Researcher: An exposed strand edge offers backbone hydrogen bonds, but a binder has to compete with water for them while fitting its side chains to the surrounding surface. That is the problem posed by this RNase H type-1 domain-containing protein from Gossypium.

The target sequence is: MTHGEPLAGERTYLNTDGAVQMDSRAAVVGGVLRDKNGEWILGYNKYLGNCSILDAELWGILDGLKLIQRRGDAKVVIQSDSFEAVKAIHGSALKTSHSALIRRILRILSQENNWLLHYILREQNQSVDLIAKLTFGEMKIFN

The starting minibinder, with 64 residues, is: ELEEELEKVYKILAERLRLAAKAGLKLYVFEYPIEKYGINIYVVAYFENGKLVEIEVYPEPIEQ

Backbone model:
């Protein structure tokens, strides 16, 4: 993998989300990739079976990482408003994790020198408003 | 019935495609497993200037 002279050459931003639908208990995950100018490039959704809210957040991150890795983006900031997910991932860099999802996320992050995972406040995650609409429509969710 | 489940999934997809086009996305990836029938609906949609220009729909077996 490259050190920062990739296809685009510029930093991109991946915002992720995951939630559990109230009535079905099915998890729905997604994310949006934006360029440095805020232009939206790619969006995704994946419906999942039953899982915890934390696992849904982790799946949203993992699926986004896989998509942008296939794109070949060299400089990416991954942003999540799930402090629990970010904390769990960062904490597992210091200690072995029991979560297979976290280990998979860490493996991808370790392969990409210029990818950073950050926690952001929900109100700072405006692109997630679109993802929430794309992911959940008019259904009630637990977040 | 499988056809009823597919109609539900495609209605959801149609709304997601509309929102993706309105948002100005260039690429949208949609994945929906229908566990009862062991089928995963995988879709890749391409947009130009807010218009859907190509869509690839892959119904495939669910894998674990």
């Amino acid at each position: 993998m490259t050190h920062g002279e990739p296809l685009a050459g510029e930093r991109t931003y991946l915002n992720t989300d995951g939630a559990v639908q109230m009535d079905s208990r099915a998890a729905v995950v997604g994310g949006v990739l934006r360029d440095k100018n805020g232009e939206w490039i790619l969006g995704y959704n994946k419906y999942l079976g039953n899982c915890s809210i934390l696992d849904a957040e982790l799946w949203g991150i993992l699926d986004g990482l896989k998509l942008i890795q296939r794109r070949g983006d060299a400089k990416v900031v991954i942003q999540s408003d799930s402090f629990e997910a970010v904390k769990a991932i960062h904490g597992s860099a210091l200690k072995t994790s029991h979560s297979a999802l976290i280990r998979r996320i860490l493996r991808i992050l370790s392969q990409e020198n210029n990818w950073l995972l950050h926690y952001i406040l929900r109100e700072q995650n405006q692109s997630v408003d679109l993802i929430a609409k794309l992911t959940f429509g008019e259904m009630k969710i637990f977040n | 019935e499988l056809e009823e489940e597919l109609e539900k999934v495609y209605k959801i997809l149609a709304e997601r495609l509309r929102l993706a086009a309105k948002a100005g996305l260039k690429l949208y990836v949609f994945e929906y497993p229908i566990e009862k029938y062991g089928i995963n609906i995988y879709v890749v949609a391409y947009f130009e200037n807010g218009k859907l220009v190509e869509i690839e729909v892959y119904p495939e077996p669910i894998e674990q």

How do they meet?

Modeller: The binder's first strand pairs with the target's strand from Ile41 to Tyr47, and its first helix reaches target Trp40, Tyr47 and Leu134. All structures and effects here are computed predictions, unconfirmed by experiment. Each mutant changes one binder residue and is compared with the working design, the best up to that point.

Researcher: Binder Gly24, in the loop before the first strand, only grazes target Trp40. What does p.Gly24Met do?

Modeller: The calculation is essentially indifferent, so glycine stays. Methionine also just brushes Trp40, and a new contact between binder Glu15 and target Gly137 brings no evident benefit.

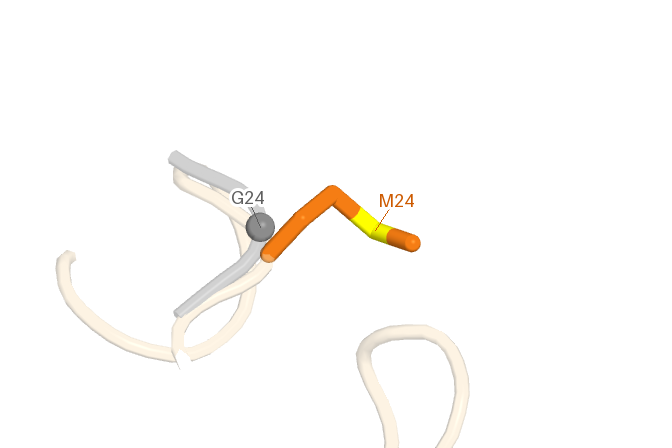
The binder's p.Gly24Met, with no target residue near enough to draw; in close-ups the old side chain is gray, the new one orange and target residues blue. Dashes in these pictures mark polar contacts in a single prediction; the text counts only contacts that most of the models share.

Researcher: Binder Tyr28 lies along target Gly43, Tyr44 and Asn45, and hydrogen-bonds to Asn45. How does p.Tyr28Trp fare?

Modeller: It is disfavored. Tryptophan keeps the hydrogen bond and the Gly43 contact but no longer rests against Tyr44 and Asn45. The larger ring probably fits this stretch of strand less closely.

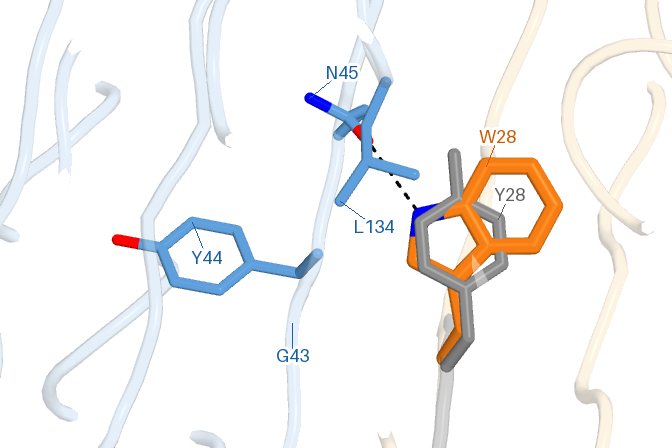
The binder's p.Tyr28Trp beside target Gly43, Tyr44, Asn45 and Leu134.

Researcher: In the loop, binder Leu25 nestles against target Trp40, Leu42 and Gly43. What about p.Leu25Tyr?

Modeller: The calculation strongly disfavors it. The complex has no reliable predicted arrangement, so I can't assign new contacts. A long, rigid phenol may be the wrong shape for the space leucine fills.

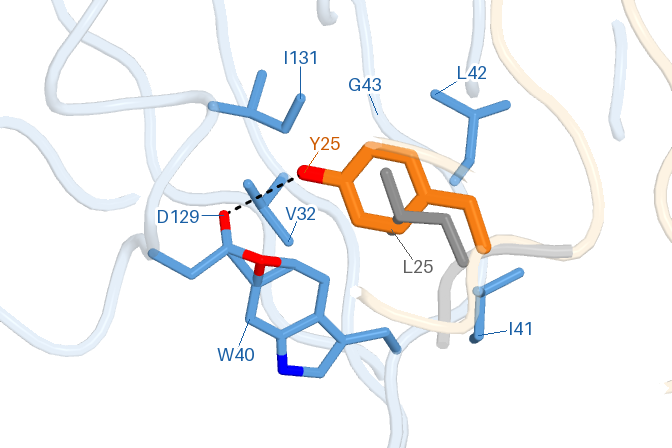
The binder's p.Leu25Tyr among target residues including Trp40, Leu42 and Gly43.

Researcher: Back at binder Gly24, with its glancing touch on target Trp40, what comes of p.Gly24Leu?

Modeller: That mutant is disfavored. Leucine makes the same marginal contact, so the contacts don't explain the result. Since methionine is tolerated, the loop may object to leucine's branching more than to the loss of glycine.

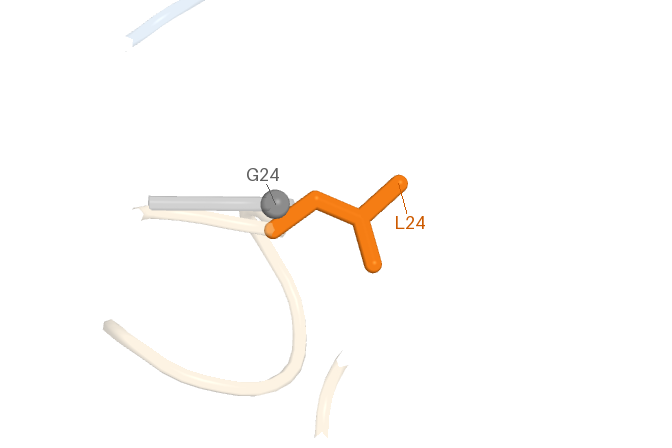
The binder's p.Gly24Leu, with no target residue close enough to show.

Researcher: And p.Leu25Lys, replacing the binder leucine that meets target Trp40, Leu42 and Gly43?

Modeller: It is heavily disfavored, and the binder's placement becomes uncertain. Lysine would bring a charge into a largely nonpolar patch, where giving up its surrounding water is likely costly.

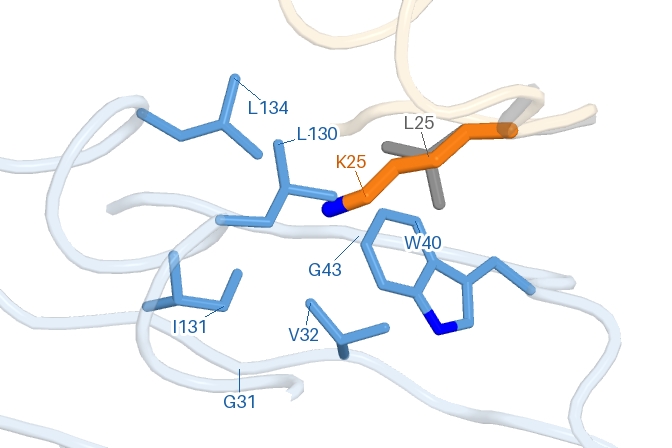
The binder's p.Leu25Lys laid onto the earlier design's pose, near target Trp40, Gly43, Leu130 and Leu134.

Researcher: Binder Tyr32, late in the first strand, leans on target Tyr47. What happens with p.Tyr32Phe?

Modeller: The calculation disfavors it. Phenylalanine still meets Tyr47, so the contacts leave this unexplained. The missing hydroxyl may matter for solvation or within the binder itself.

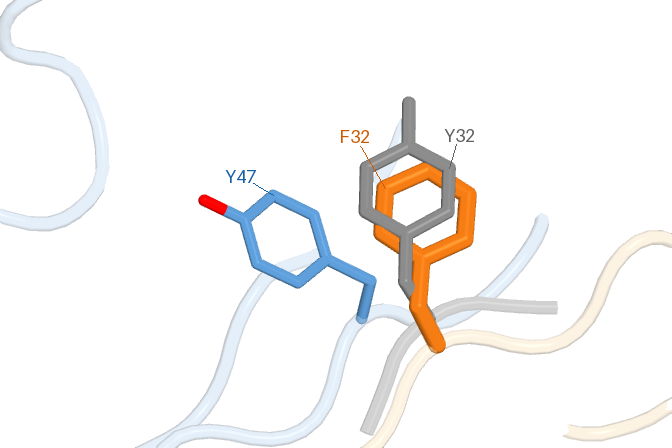
The binder's p.Tyr32Phe next to target Tyr47.

Researcher: Take p.Tyr28Gln, at the binder ring that covers target Gly43 through Asn45 and hydrogen-bonds to Asn45.

Modeller: This is strongly disfavored, with no dependable binding geometry. Glutamine can form hydrogen bonds but lacks a broad, flat face. Together with the tryptophan result, that suggests the position needs a ring of about tyrosine's size.

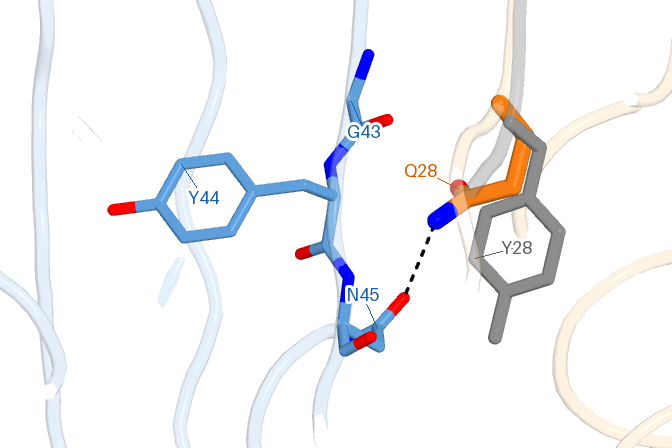
The binder's p.Tyr28Gln alongside target Gly43, Tyr44 and Asn45.

Researcher: Binder Leu27 makes backbone hydrogen bonds to target Ile41 and Gly43 and touches Leu42. How does p.Leu27Glu compare?

Modeller: It is favored and becomes the working design. Glutamate keeps all those contacts. In the binder's helix, Glu15 gains a hydrogen bond to the backbone of target Glu138, and Leu19 now meets target Gly137 and Glu138. Target Arg70 and Arg71 lie near the new carboxylate, so charge complementarity may help, although no salt bridge is evident.

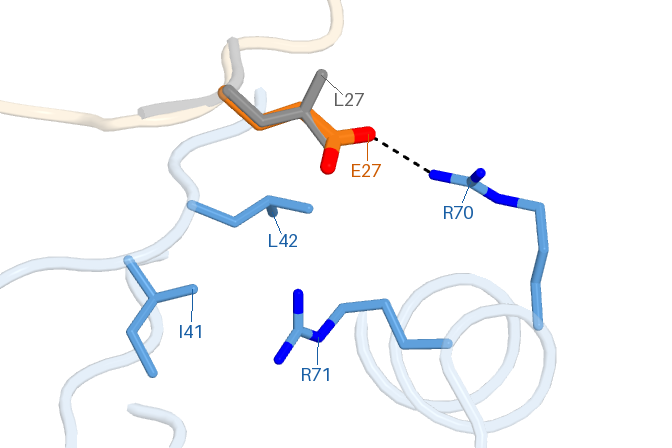
The binder's p.Leu27Glu with target Ile41, Leu42, Arg70 and Arg71.

Researcher: With binder Leu19 now against target Gly137 and Glu138, what is the effect of p.Leu19Gln?

Modeller: The calculation disfavors it by a wide margin. Glutamine contacts target Leu134 instead. Binder Glu15 and Arg16 lose their hydrogen bonds to the backbone of target Glu138 and Thr135, respectively, though Arg16 gains one to the backbone of Ile131. A polar amide seems to seat the helix poorly here.

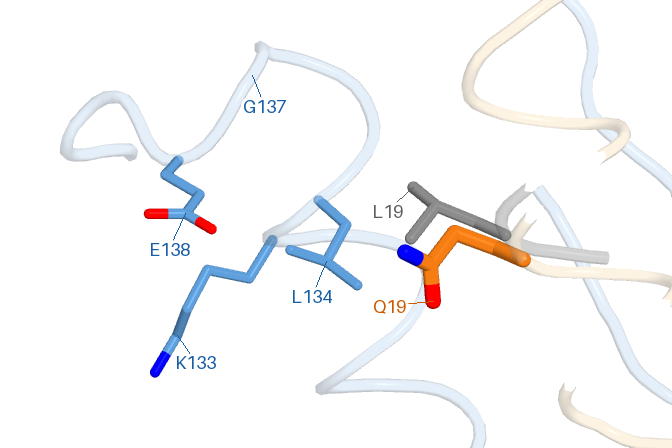
The binder's p.Leu19Gln near target Lys133, Leu134, Gly137 and Glu138.

Researcher: And p.Leu19Ile, for that same binder leucine on target Gly137 and Glu138?

Modeller: This one is favored, and the working design becomes p.Leu19Ile/p.Leu27Glu. Isoleucine lies against target Lys133, Leu134 and Gly137, while binder Glu15 also picks up Gly137. Isoleucine is still hydrophobic but branches closer to the backbone, which probably suits the end of the target's helix better.

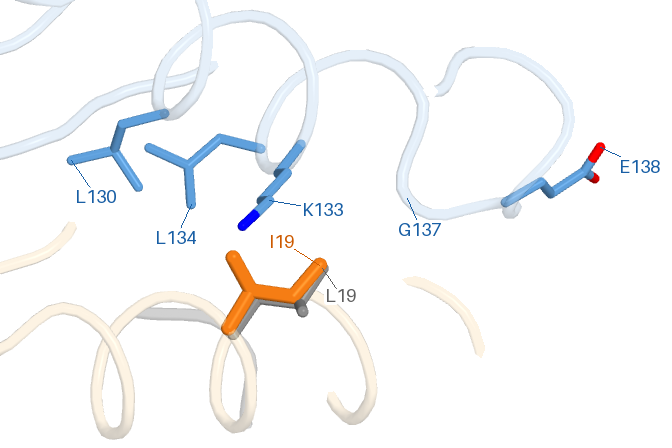
The binder's p.Leu19Ile with target Leu130, Lys133, Leu134, Gly137 and Glu138.

Researcher: Binder Glu27 pairs with the backbone of target Ile41 and Gly43 and touches Leu42. What does p.Glu27Met give?

Modeller: A disfavored mutant, so glutamate remains. The local contacts survive, and binder Ala23 gains one with target Trp40. However, binder Glu15 leaves target Gly137, and binder Arg16 loses hydrogen bonds to target Tyr47 and the Thr135 backbone. Glutamate outdoes both leucine and methionine, which supports a role for its charge.

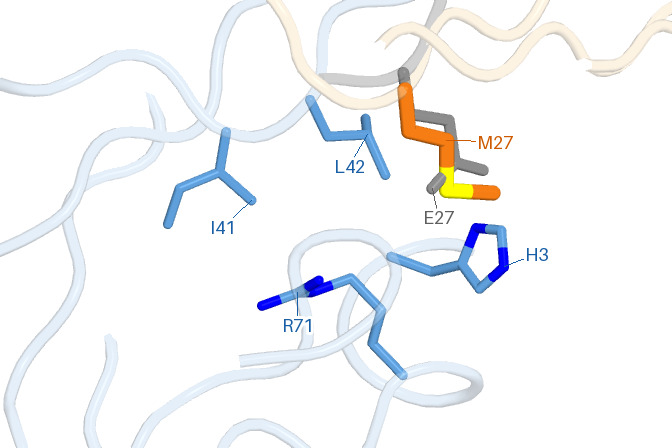
The binder's p.Glu27Met near target His3, Ile41, Leu42 and Arg71.

Researcher: What about p.Tyr32Glu, where the binder's ring rests on target Tyr47?

Modeller: The calculation comes out strongly against it and cannot place the binder with confidence. A carboxylate is probably a poor replacement for ring contact with Tyr47. Phenylalanine's smaller penalty suggests that the ring matters most and the hydroxyl adds something.

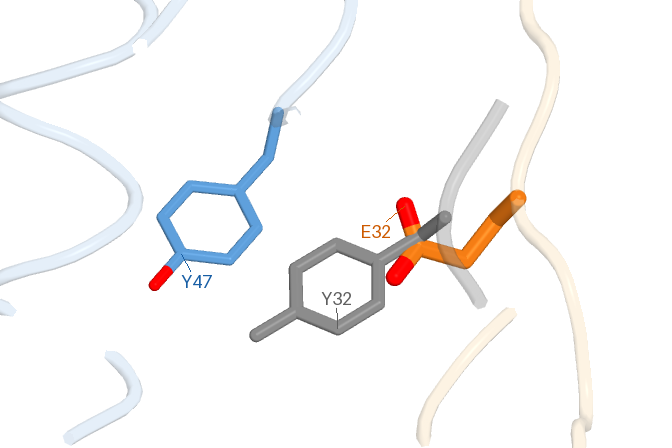
The binder's p.Tyr32Glu beside target Tyr47.

Researcher: The binder's own Phe47, on its second strand, has no consistent contact with the target. How does p.Phe47Glu turn out?

Modeller: It is sharply disfavored, and no trustworthy complex emerges. Interface contacts can't account for that. The phenylalanine may support the binder's hydrophobic core, where a charge could unsettle the fold that presents the binding strand.

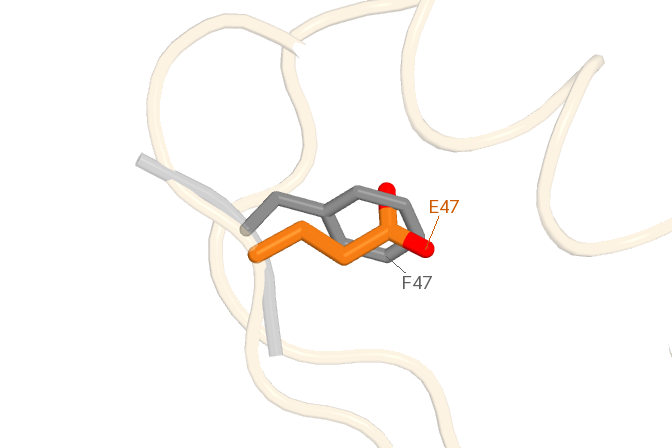
The binder's p.Phe47Glu, with no target residue within drawing range.

Researcher: Binder Val29 forms backbone hydrogen bonds with target Gly43 and Asn45 and touches target Leu67. What follows from p.Val29Ser?

Modeller: The mutant is strongly disfavored. Serine retains the backbone bonds but loses Leu67. Valine likely contributes both nonpolar burial and a preference for strand geometry, so backbone pairing alone appears insufficient.

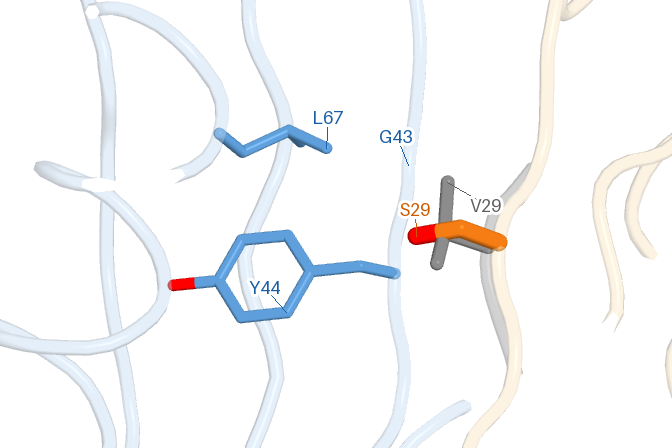
The binder's p.Val29Ser with target Gly43, Tyr44 and Leu67.

Researcher: Binder Leu25 still meets target Trp40, Leu42 and Gly43. How does p.Leu25Tyr behave in the current working design?

Modeller: Again it is heavily disfavored, but this time the contacts can be read. Tyrosine reaches target Val32, Trp40, Gly43 and Ile131, giving up Leu42. Binder Glu15 loses target Gly137, and binder Arg16 loses its hydrogen bonds to target Tyr47 and the Thr135 backbone. The ring may gain its new neighbors at the cost of displacing the binder's helix.

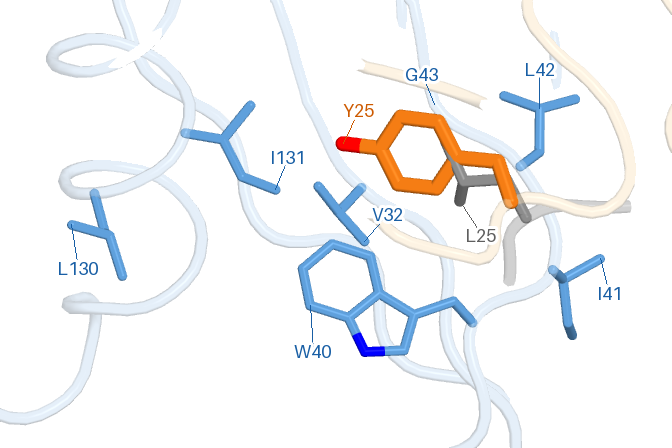
The binder's p.Leu25Tyr among target Val32, Trp40, Leu42, Gly43 and Ile131.

Researcher: Binder Tyr42, on the second strand, lightly brushes target Leu67 and Arg70. What does p.Tyr42Lys do?

Modeller: The calculation disfavors it strongly. Lysine keeps no lasting contact with the target. Such a faint lost contact hardly explains so large an effect; repulsion from Arg70 or poorer support of the binder's sheet may contribute.

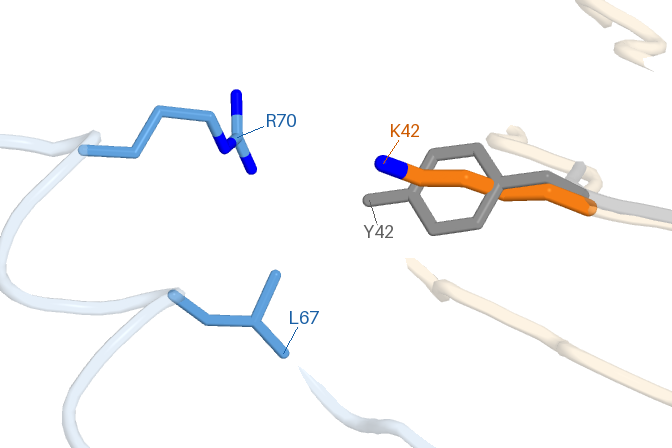
The binder's p.Tyr42Lys near target Leu67 and Arg70.

Researcher: Which design comes out best overall?

Modeller: The one carrying p.Leu19Ile/p.Leu27Glu. It is strongly favored over the start, and its interface is predicted with confidence.

Its sequence is: ELEEELEKVYKILAERLRIAAKAGLKEYVFEYPIEKYGINIYVVAYFENGKLVEIEVYPEPIEQ

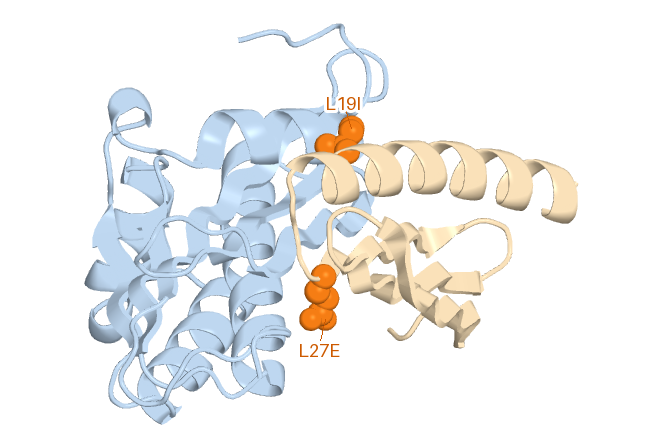
The whole final complex, with the target pale blue, the binder pale orange and the side chains of p.Leu19Ile/p.Leu27Glu as orange spheres.

Researcher: So what does this target want from a binder?

Modeller: The predictions favor a strand, binder Lys26 through Glu31, paired with the backbone of target Ile41, Gly43, Asn45 and Tyr47. Along it, they prefer glutamate at 27 near the target's arginines, tyrosine at 28 over the target's strand, valine at 29 against target Leu67, and tyrosine at 32 on target Tyr47. Binder Glu31 adds a salt bridge to target Lys46, though its importance is untested.

Beside the strand, they favor branched hydrophobic side chains: binder Leu25 against target Trp40 and Leu42, and binder Ile19 against target Lys133, Leu134 and Gly137. Several disfavored mutants lose hydrogen bonds from binder Arg16, so its position seems worth preserving.

In the binder, the predictions argue against polar replacements at 19 and 29, tyrosine or lysine at 25, leucine at 24, and altering the rings at 28 and 32. They also disfavor exchanging binder Tyr42 or Phe47 for the charged residues tried, even though those rings make little or no contact with the target.